# Minibinder mutations against a Capnocytophaga canimorsus DUF600 protein

The target was a DUF600 domain-containing protein from Capnocytophaga canimorsus.

Target sequence: MNTIEKHLTELCKKAIGEVSSEYWENISINITAIRKFVEVKAFYEEKGNFISFGSDVAFEALKLREEMYKLSPEKGAWFSAFLTIESNGQFHTHFEYDEKPKFDIEPSKEKYIDDLKTFPREEHLIPQWLKDIINS

Starting binder sequence: MSEEERRERNERERERVIEKYGPRIQEAQKKADLGPAGQAEFDRINAEYQREMSKIPGSGHSLYDLPLD

This is the structural model for those sequences.
């Protein structure tokens, strides 16, 4: 199992263990991260109902983000991760490198600056919204 | 109360909690970057914020952690 797959599996296993229902059909984990400022929104689906729950996977998400950066440093680090876990144990992932992360509480300008210093990317891969925040 | 009306009320309540805690959390996150005392202040304010959000049904609300190291 490669390093990325290991960290994804650890994150998903933790999320599964946080769900109190035995009959869930899907778990969704939506993560936004800038530097060490992390928001996690988690829900499971059961018989057409979406039930939110508290998920304590921020540390696992930050570790995954760091390891993914090491693998492809030219792209920087992803801003958002969208994970879905099926009841059969399969999971699906989407990592968003370009769209501005949707935080309920916006990270400070300093966190965006520090994040780009920690996880630099090629200039043409820096989105305009990030340039605007840094230069504001 | 219809399901739509209940959802809209919960959204308004969520927005009020964000407005109440948002400026405090934004200021505290700056101090958290400076050291352990600032981190402790952030953790206290964030715990209050998370407690208030947990009272709102269907917020999808999240837990976040801001380790210094």
């Amino acid at each position: 199992m490669n390093t990325i797959e290991k960290h994804l599996t650890e994150l998903c296993k933790k999320a599964i263990g946080e769900v109190s229902s035995e009959y869930w059909e899907n778990i969704s984990i939506n993560i936004t991260a800038i530097r060490k400022f992390v928001e996690v929104k988690a829900f499971y689906e059961e018989k057409g109902n979406f039930i939110s729950f508290g998920s304590d996977v921020a540390f696992e998400a930050l570790k995954l983000r760091e390891e993914m950066y090491k693998l492809s440093p030219e792209k920087g680090a992803w801003f958002s991760a969208f994970l879905t876990i099926e009841s059969n144990g399969q999971f699906h992932t989407h990592f968003e490198y370009d769209e501005k992360p949707k935080f309920d509480i916006e990270p400070s300008k300093e966190k965006y600056i520090d994040d780009l210093k920690t996880f630099p990317r090629e200039e043409h891969l820096i989105p305009q919204w990030l340039k605007d925040i840094i230069n504001s | 109360m219809s399901e739509e009306e209940r959802r809209e009320r919960n959204e308004r309540e969520r927005e009020r909690v964000i407005e109440k805690y948002g400026p405090r959390i934004q200021e505290a996150q700056k101090k958290a970057d400076l050291g352990p005392a600032g981190q402790a202040e952030f953790d206290r304010i964030n715990a209050e914020y998370q407690r208030e959000m947990s009272k709102i049904p269907g917020s999808g609300h999240s837990l976040y952690d801001l380790p210094l190291d």

All structures and binding effects described here were computed, and none was measured.

## Around target F37 and the target's strand edge

The first mutant combined Q26N, F42R and G58Y. In the binder, Q26 had hydrogen-bonded to the backbone of target E106, F42 had rested on target F37, and G58 had grazed target S52. The result was a large predicted loss against the starting design. No reliable binding arrangement emerged, and the damage could not be assigned to any one mutation.

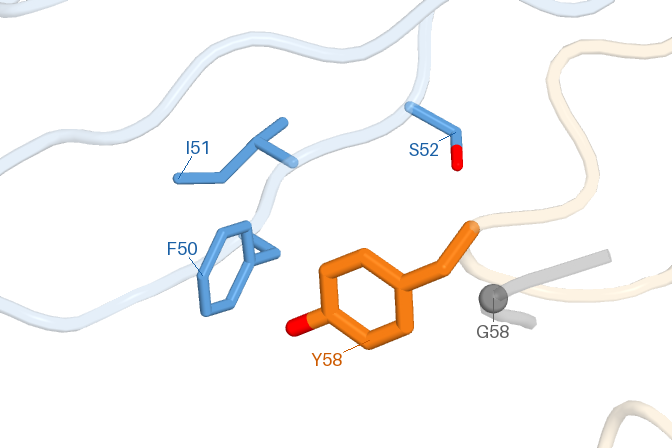
G58Y near target F50, I51 and S52, with the old side chain in gray, the new one in orange and target residues in blue. Here and below, any dashes link polar atoms that lie close in one sampled model; the text follows the consensus of the predictions, so the two can differ.

F42Q removed the ring lying against target F37, while Y64F changed a binder strand residue that only brushed target F37 and V38. Together they were expected to reduce affinity. F64 paired its backbone with target V38 and contacted D56 and A58, but Q42 found no lasting partner. The binder's first helix also lost contacts with target E106, S108 and K111, so F42 may have helped seat that helix.

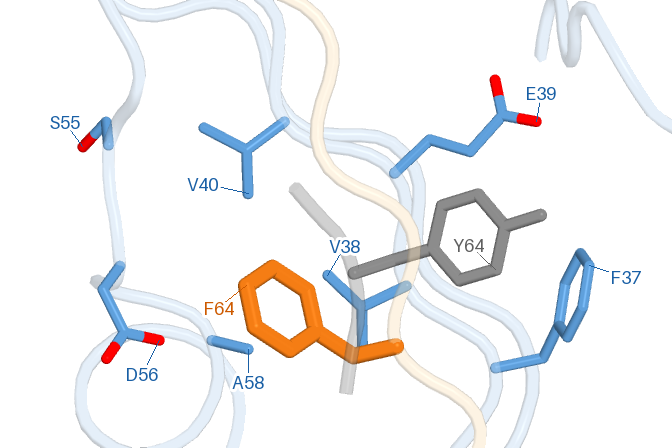
Y64F beside target F37, V38, D56 and A58.

Next came S62M and L68W. Binder S62 had paired its backbone with target V40, and L68 had lightly touched target K36. Predicted affinity stayed about level. M62 kept the pairing and reached target G54 and S55, and W68 lay against K36, but the added contact brought no evident benefit. The starting design remained the running best.

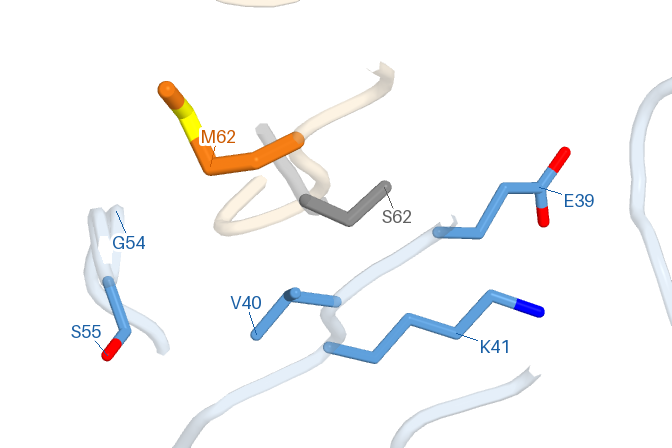
S62M near target V40, G54 and S55.

## The binder loops flanking the strand

H61R replaced a binder loop histidine that had only skimmed target V40, F53 and D104. This gave a predicted gain and became the running best. R61 formed a salt bridge with target D104 and lay along K41. The favorable charge pair apparently outweighed the closeness of that positive lysine.

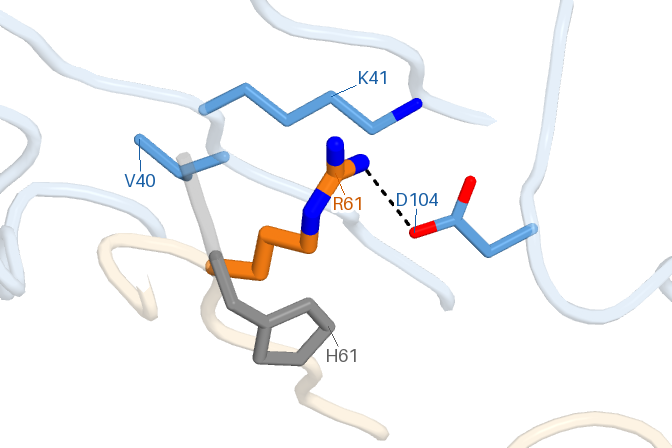
H61R with target V40, K41 and D104.

L66W enlarged a binder residue that had hydrogen-bonded to target K36 through its backbone and nestled against target A58, F59 and L62. It was expected to reduce affinity sharply. The mutant could not be placed with confidence, perhaps because tryptophan was too bulky for this hydrophobic patch.

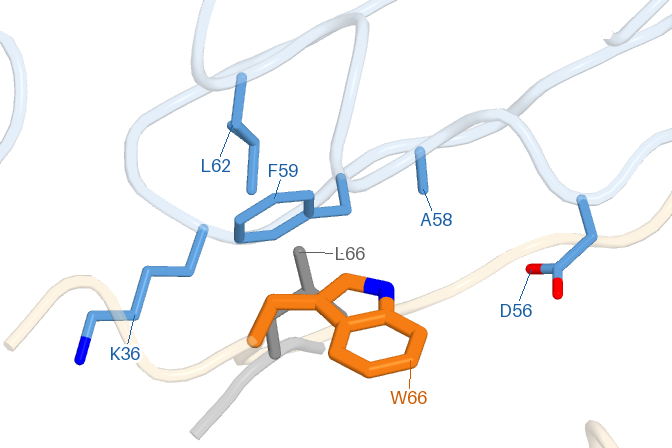
L66W near target K36, A58, F59 and L62.

R61N exchanged the arginine that bridged to target D104 for a shorter, neutral residue. A predicted loss followed. N61 still touched target K41 and hydrogen-bonded to D104, and a few contacts appeared elsewhere. A neutral hydrogen bond seemed a poor substitute for the salt bridge, so R61 stayed.

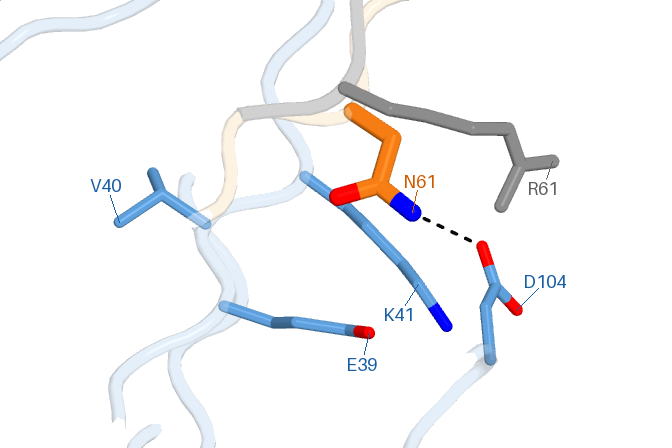
R61N with target E39, K41 and D104.

G58N added a side chain to the binder glycine whose backbone hydrogen-bonded to target S52 in the running best. The predicted loss was large, and the binder's position became uncertain. The loop may have needed a backbone shape that glycine adopts easily, or lacked room for a side chain.

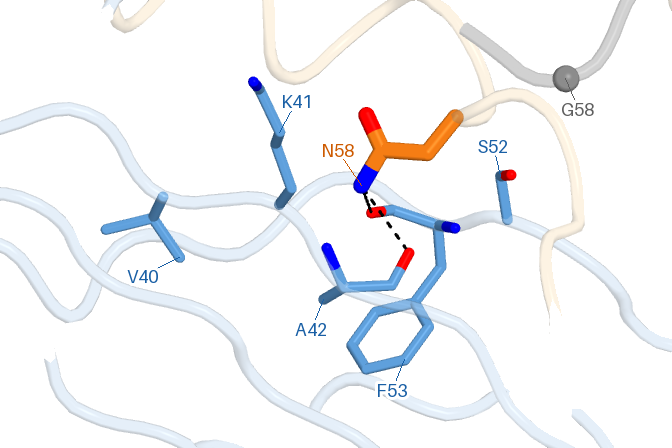
G58N near target A42, S52 and F53.

## Target I105 and the loop near S52

G22S and Y49Q altered two binder helix positions at target I105, which G22 had grazed and Y49 had leaned against. The pair was expected to reduce affinity greatly, and no dependable complex was obtained. Losing the aromatic cover over I105 was one plausible cause and crowding by serine another.

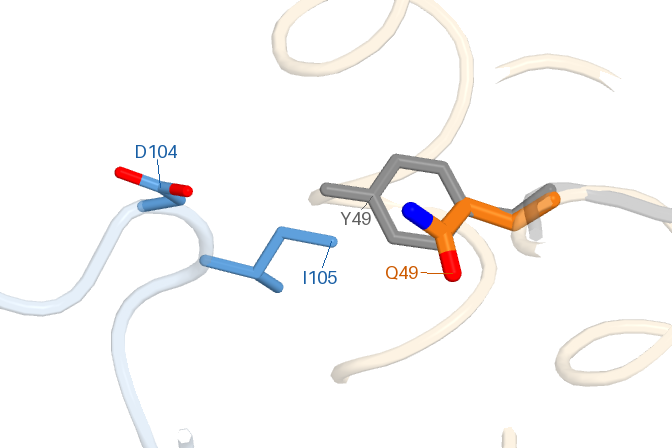
Y49Q, overlaid on the earlier design's pose, with target D104 and I105.

Another mutant carried G58S, G60Q and Y64W. The backbones of binder G58 and G60 had hydrogen-bonded to target S52 and A42, respectively. Y64 had paired with target V38, touched A58, and hydrogen-bonded to S55 and D56. This mutant showed a large predicted loss, with no trustworthy binding geometry. Given the G58N result, replacing G58 might have been enough, though the other mutations could have contributed.

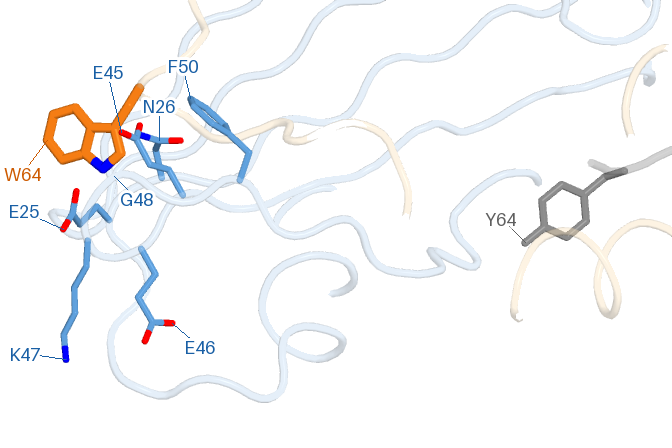
Y64W, overlaid on the earlier design's pose, with target E25, N26, E45 and F50.

## The first helix and the C-terminal segment

Q29N, L66F and D69E were tried together. Binder Q29 had touched target F37, P107, S108 and K111 and hydrogen-bonded to the backbones of E106 and S108. L66 had occupied the patch at target A58, F59 and L62, and D69 had formed a salt bridge with target K36. The outcome was a large predicted loss. The binder shifted, N29 retained only F37, and E69 lost the salt bridge, while F66 kept the leucine's contacts. Asparagine was probably too short to maintain the Q29 network, although that mutation was not tested alone.

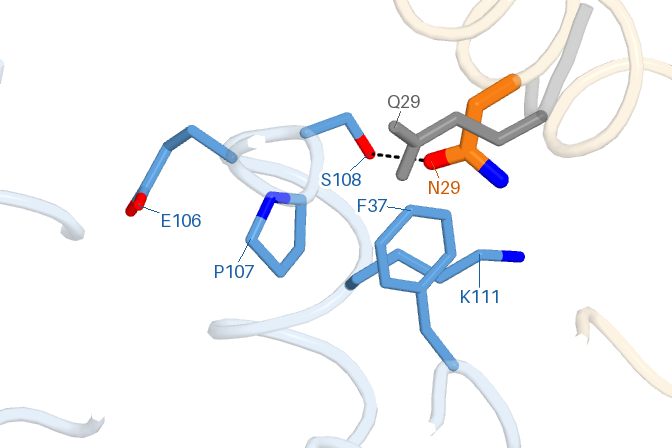
Q29N facing target F37, E106, P107, S108 and K111.

L66F was then paired with G60K, again replacing the leucine on the hydrophobic patch, along with the glycine whose backbone bonded to target A42. This combination was expected to enhance affinity, and both mutations entered the running best. K60 lay against target S52 and F53 and made a backbone hydrogen bond to S52. F66 kept the patch contacts and added side-chain contact with target K36. Either could have supplied the gain, but phenylalanine evidently fitted where tryptophan had not.

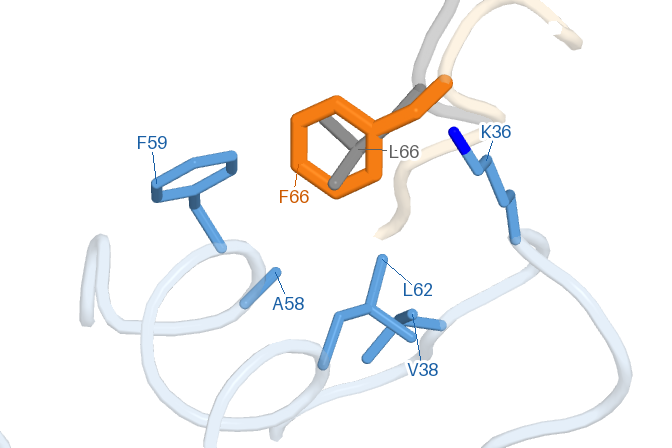
L66F against target K36, A58, F59 and L62.

S62K, Y64M and D65H rewrote much of the binder strand. S62 had hydrogen-bonded to the backbones of target V40 and S55, and Y64 had paired with target V38 and contacted D56 and A58. D65 had touched target F37 and formed a salt bridge with K111. A predicted gain made this mutant the running best. Backbone pairing with V40 and V38 survived, K62 formed a salt bridge with target D56, and M64 stayed against A58. H65 kept the F37 contact and hydrogen-bonded to K111. The new charge pair may have helped, but the three effects were not separated.

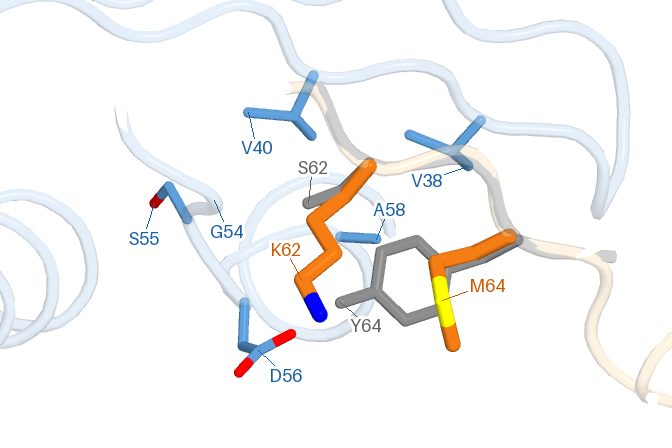
S62K and Y64M along target V38, V40, G54, D56 and A58.

## Target D104 to S108 and S52 to A58

Q26R replaced the binder glutamine that hydrogen-bonded to the backbone of target E106. Predicted affinity was essentially unchanged, and the mutation was not kept. R26 rested on E106 without forming a salt bridge, and binder Q29 lost its own bond to E106. Those hydrogen bonds therefore seemed dispensable, or were offset by the new contact.

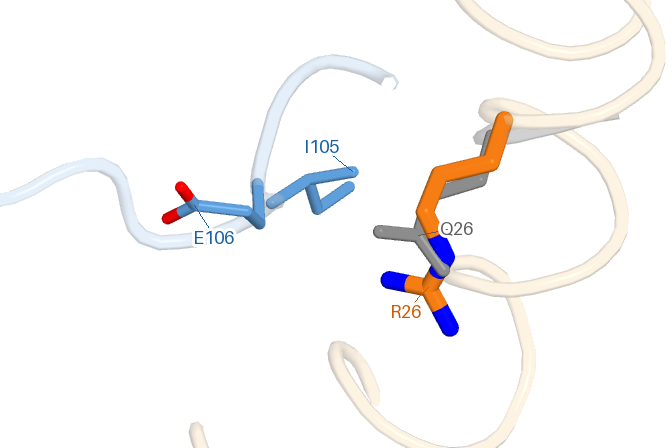
Q26R beside target I105 and E106.

I18V and K30T shortened binder side chains that had touched target D104 and S108, respectively. There was no appreciable predicted change, and the running best stood. V18 still reached D104, whereas T30 only brushed S108, suggesting that the K30 contact contributed little.

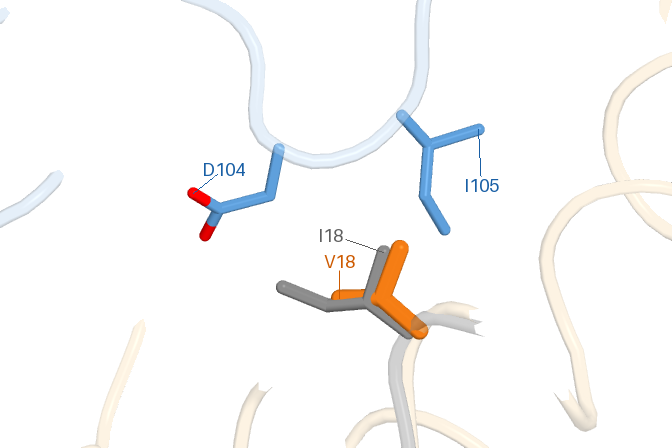
I18V near target D104 and I105.

G58V put a branched side chain on the binder glycine, which by then made only glancing contact with target F43 and S52. It was expected to reduce affinity severely, and the model offered no credible placement. Such sparse contacts did not explain the result. As with asparagine, a constraint on loop shape or space seemed likely.

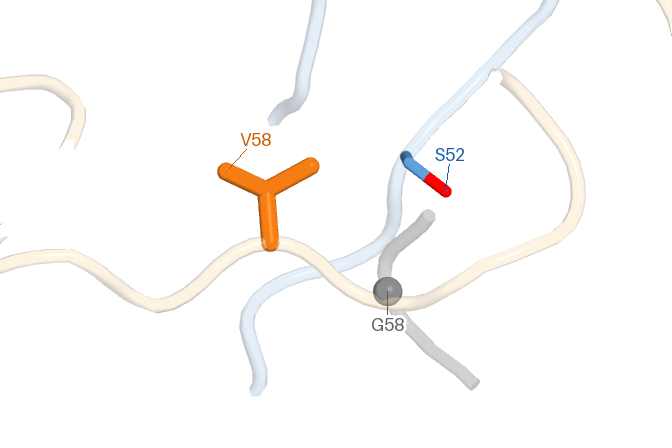
G58V near target S52.

I25A, S59Y and K62Q were combined in one mutant. Binder I25 had rested on target I105, the S59 backbone had bonded to target S52, and K62 had formed the salt bridge with target D56. They produced a large predicted loss. A25 nearly lost touch with I105, while Y59 kept its backbone bond. Q62 hydrogen-bonded to target D56 and the backbones of V57 and A58. Reduced hydrophobic contact and the missing charge pair were both plausible causes.

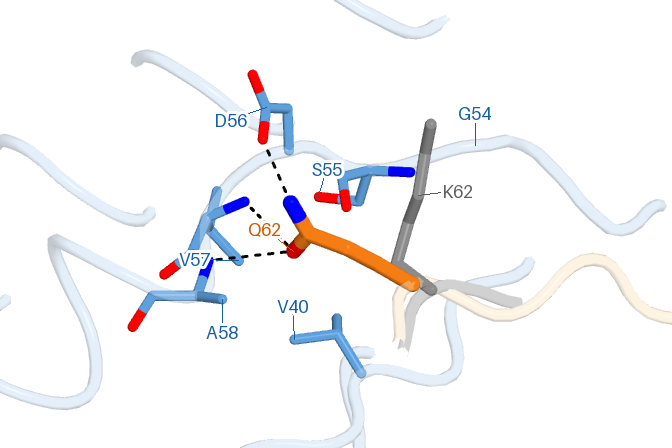
K62Q with target V40, D56, V57 and A58.

## What the target favored

The best design overall carried G60K, H61R, S62K, Y64M, D65H and L66F. It showed a large predicted gain over the start, with a confidently modelled interface.

Final binder sequence: MSEEERRERNERERERVIEKYGPRIQEAQKKADLGPAGQAEFDRINAEYQREMSKIPGSKRKLMHFPLD

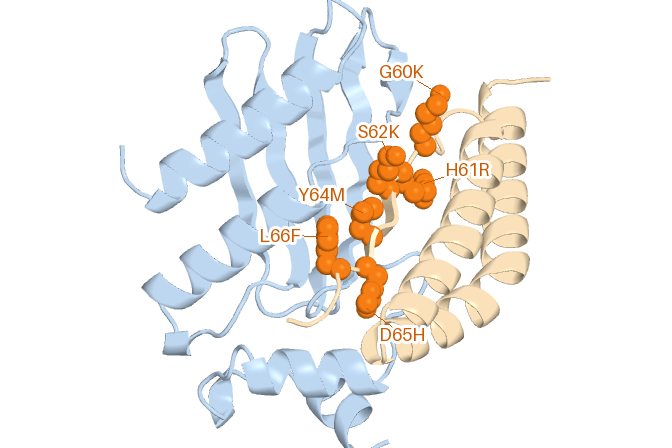
The final complex, with the target in pale blue, the binder in pale orange and side chains that differ from the start as orange spheres.

The predictions favored a binder whose backbone at positions 62, 64 and 66 paired with target V40, V38 and K36. The clearest side-chain preference was arginine at binder position 61, reaching target D104. Lysine at 62, facing target D56, and lysine at 60, against target S52 and F53, were supported only in combination with other mutations. The target's A58, F59 and L62 patch accepted leucine or phenylalanine at binder position 66, with M64 alongside.

On the binder helices, the predictions favored keeping I25 and Y49 against target I105, F42 against target F37, and the full reach of Q29 toward target E106 to K111, though all of this evidence came from combined mutations. Binder positions 18, 26, 30 and 68 tolerated the substitutions in the mutants that left predicted affinity level. The changes to avoid were tryptophan at 66, asparagine in place of R61, and replacing G58, where every mutant tried gave a large predicted loss.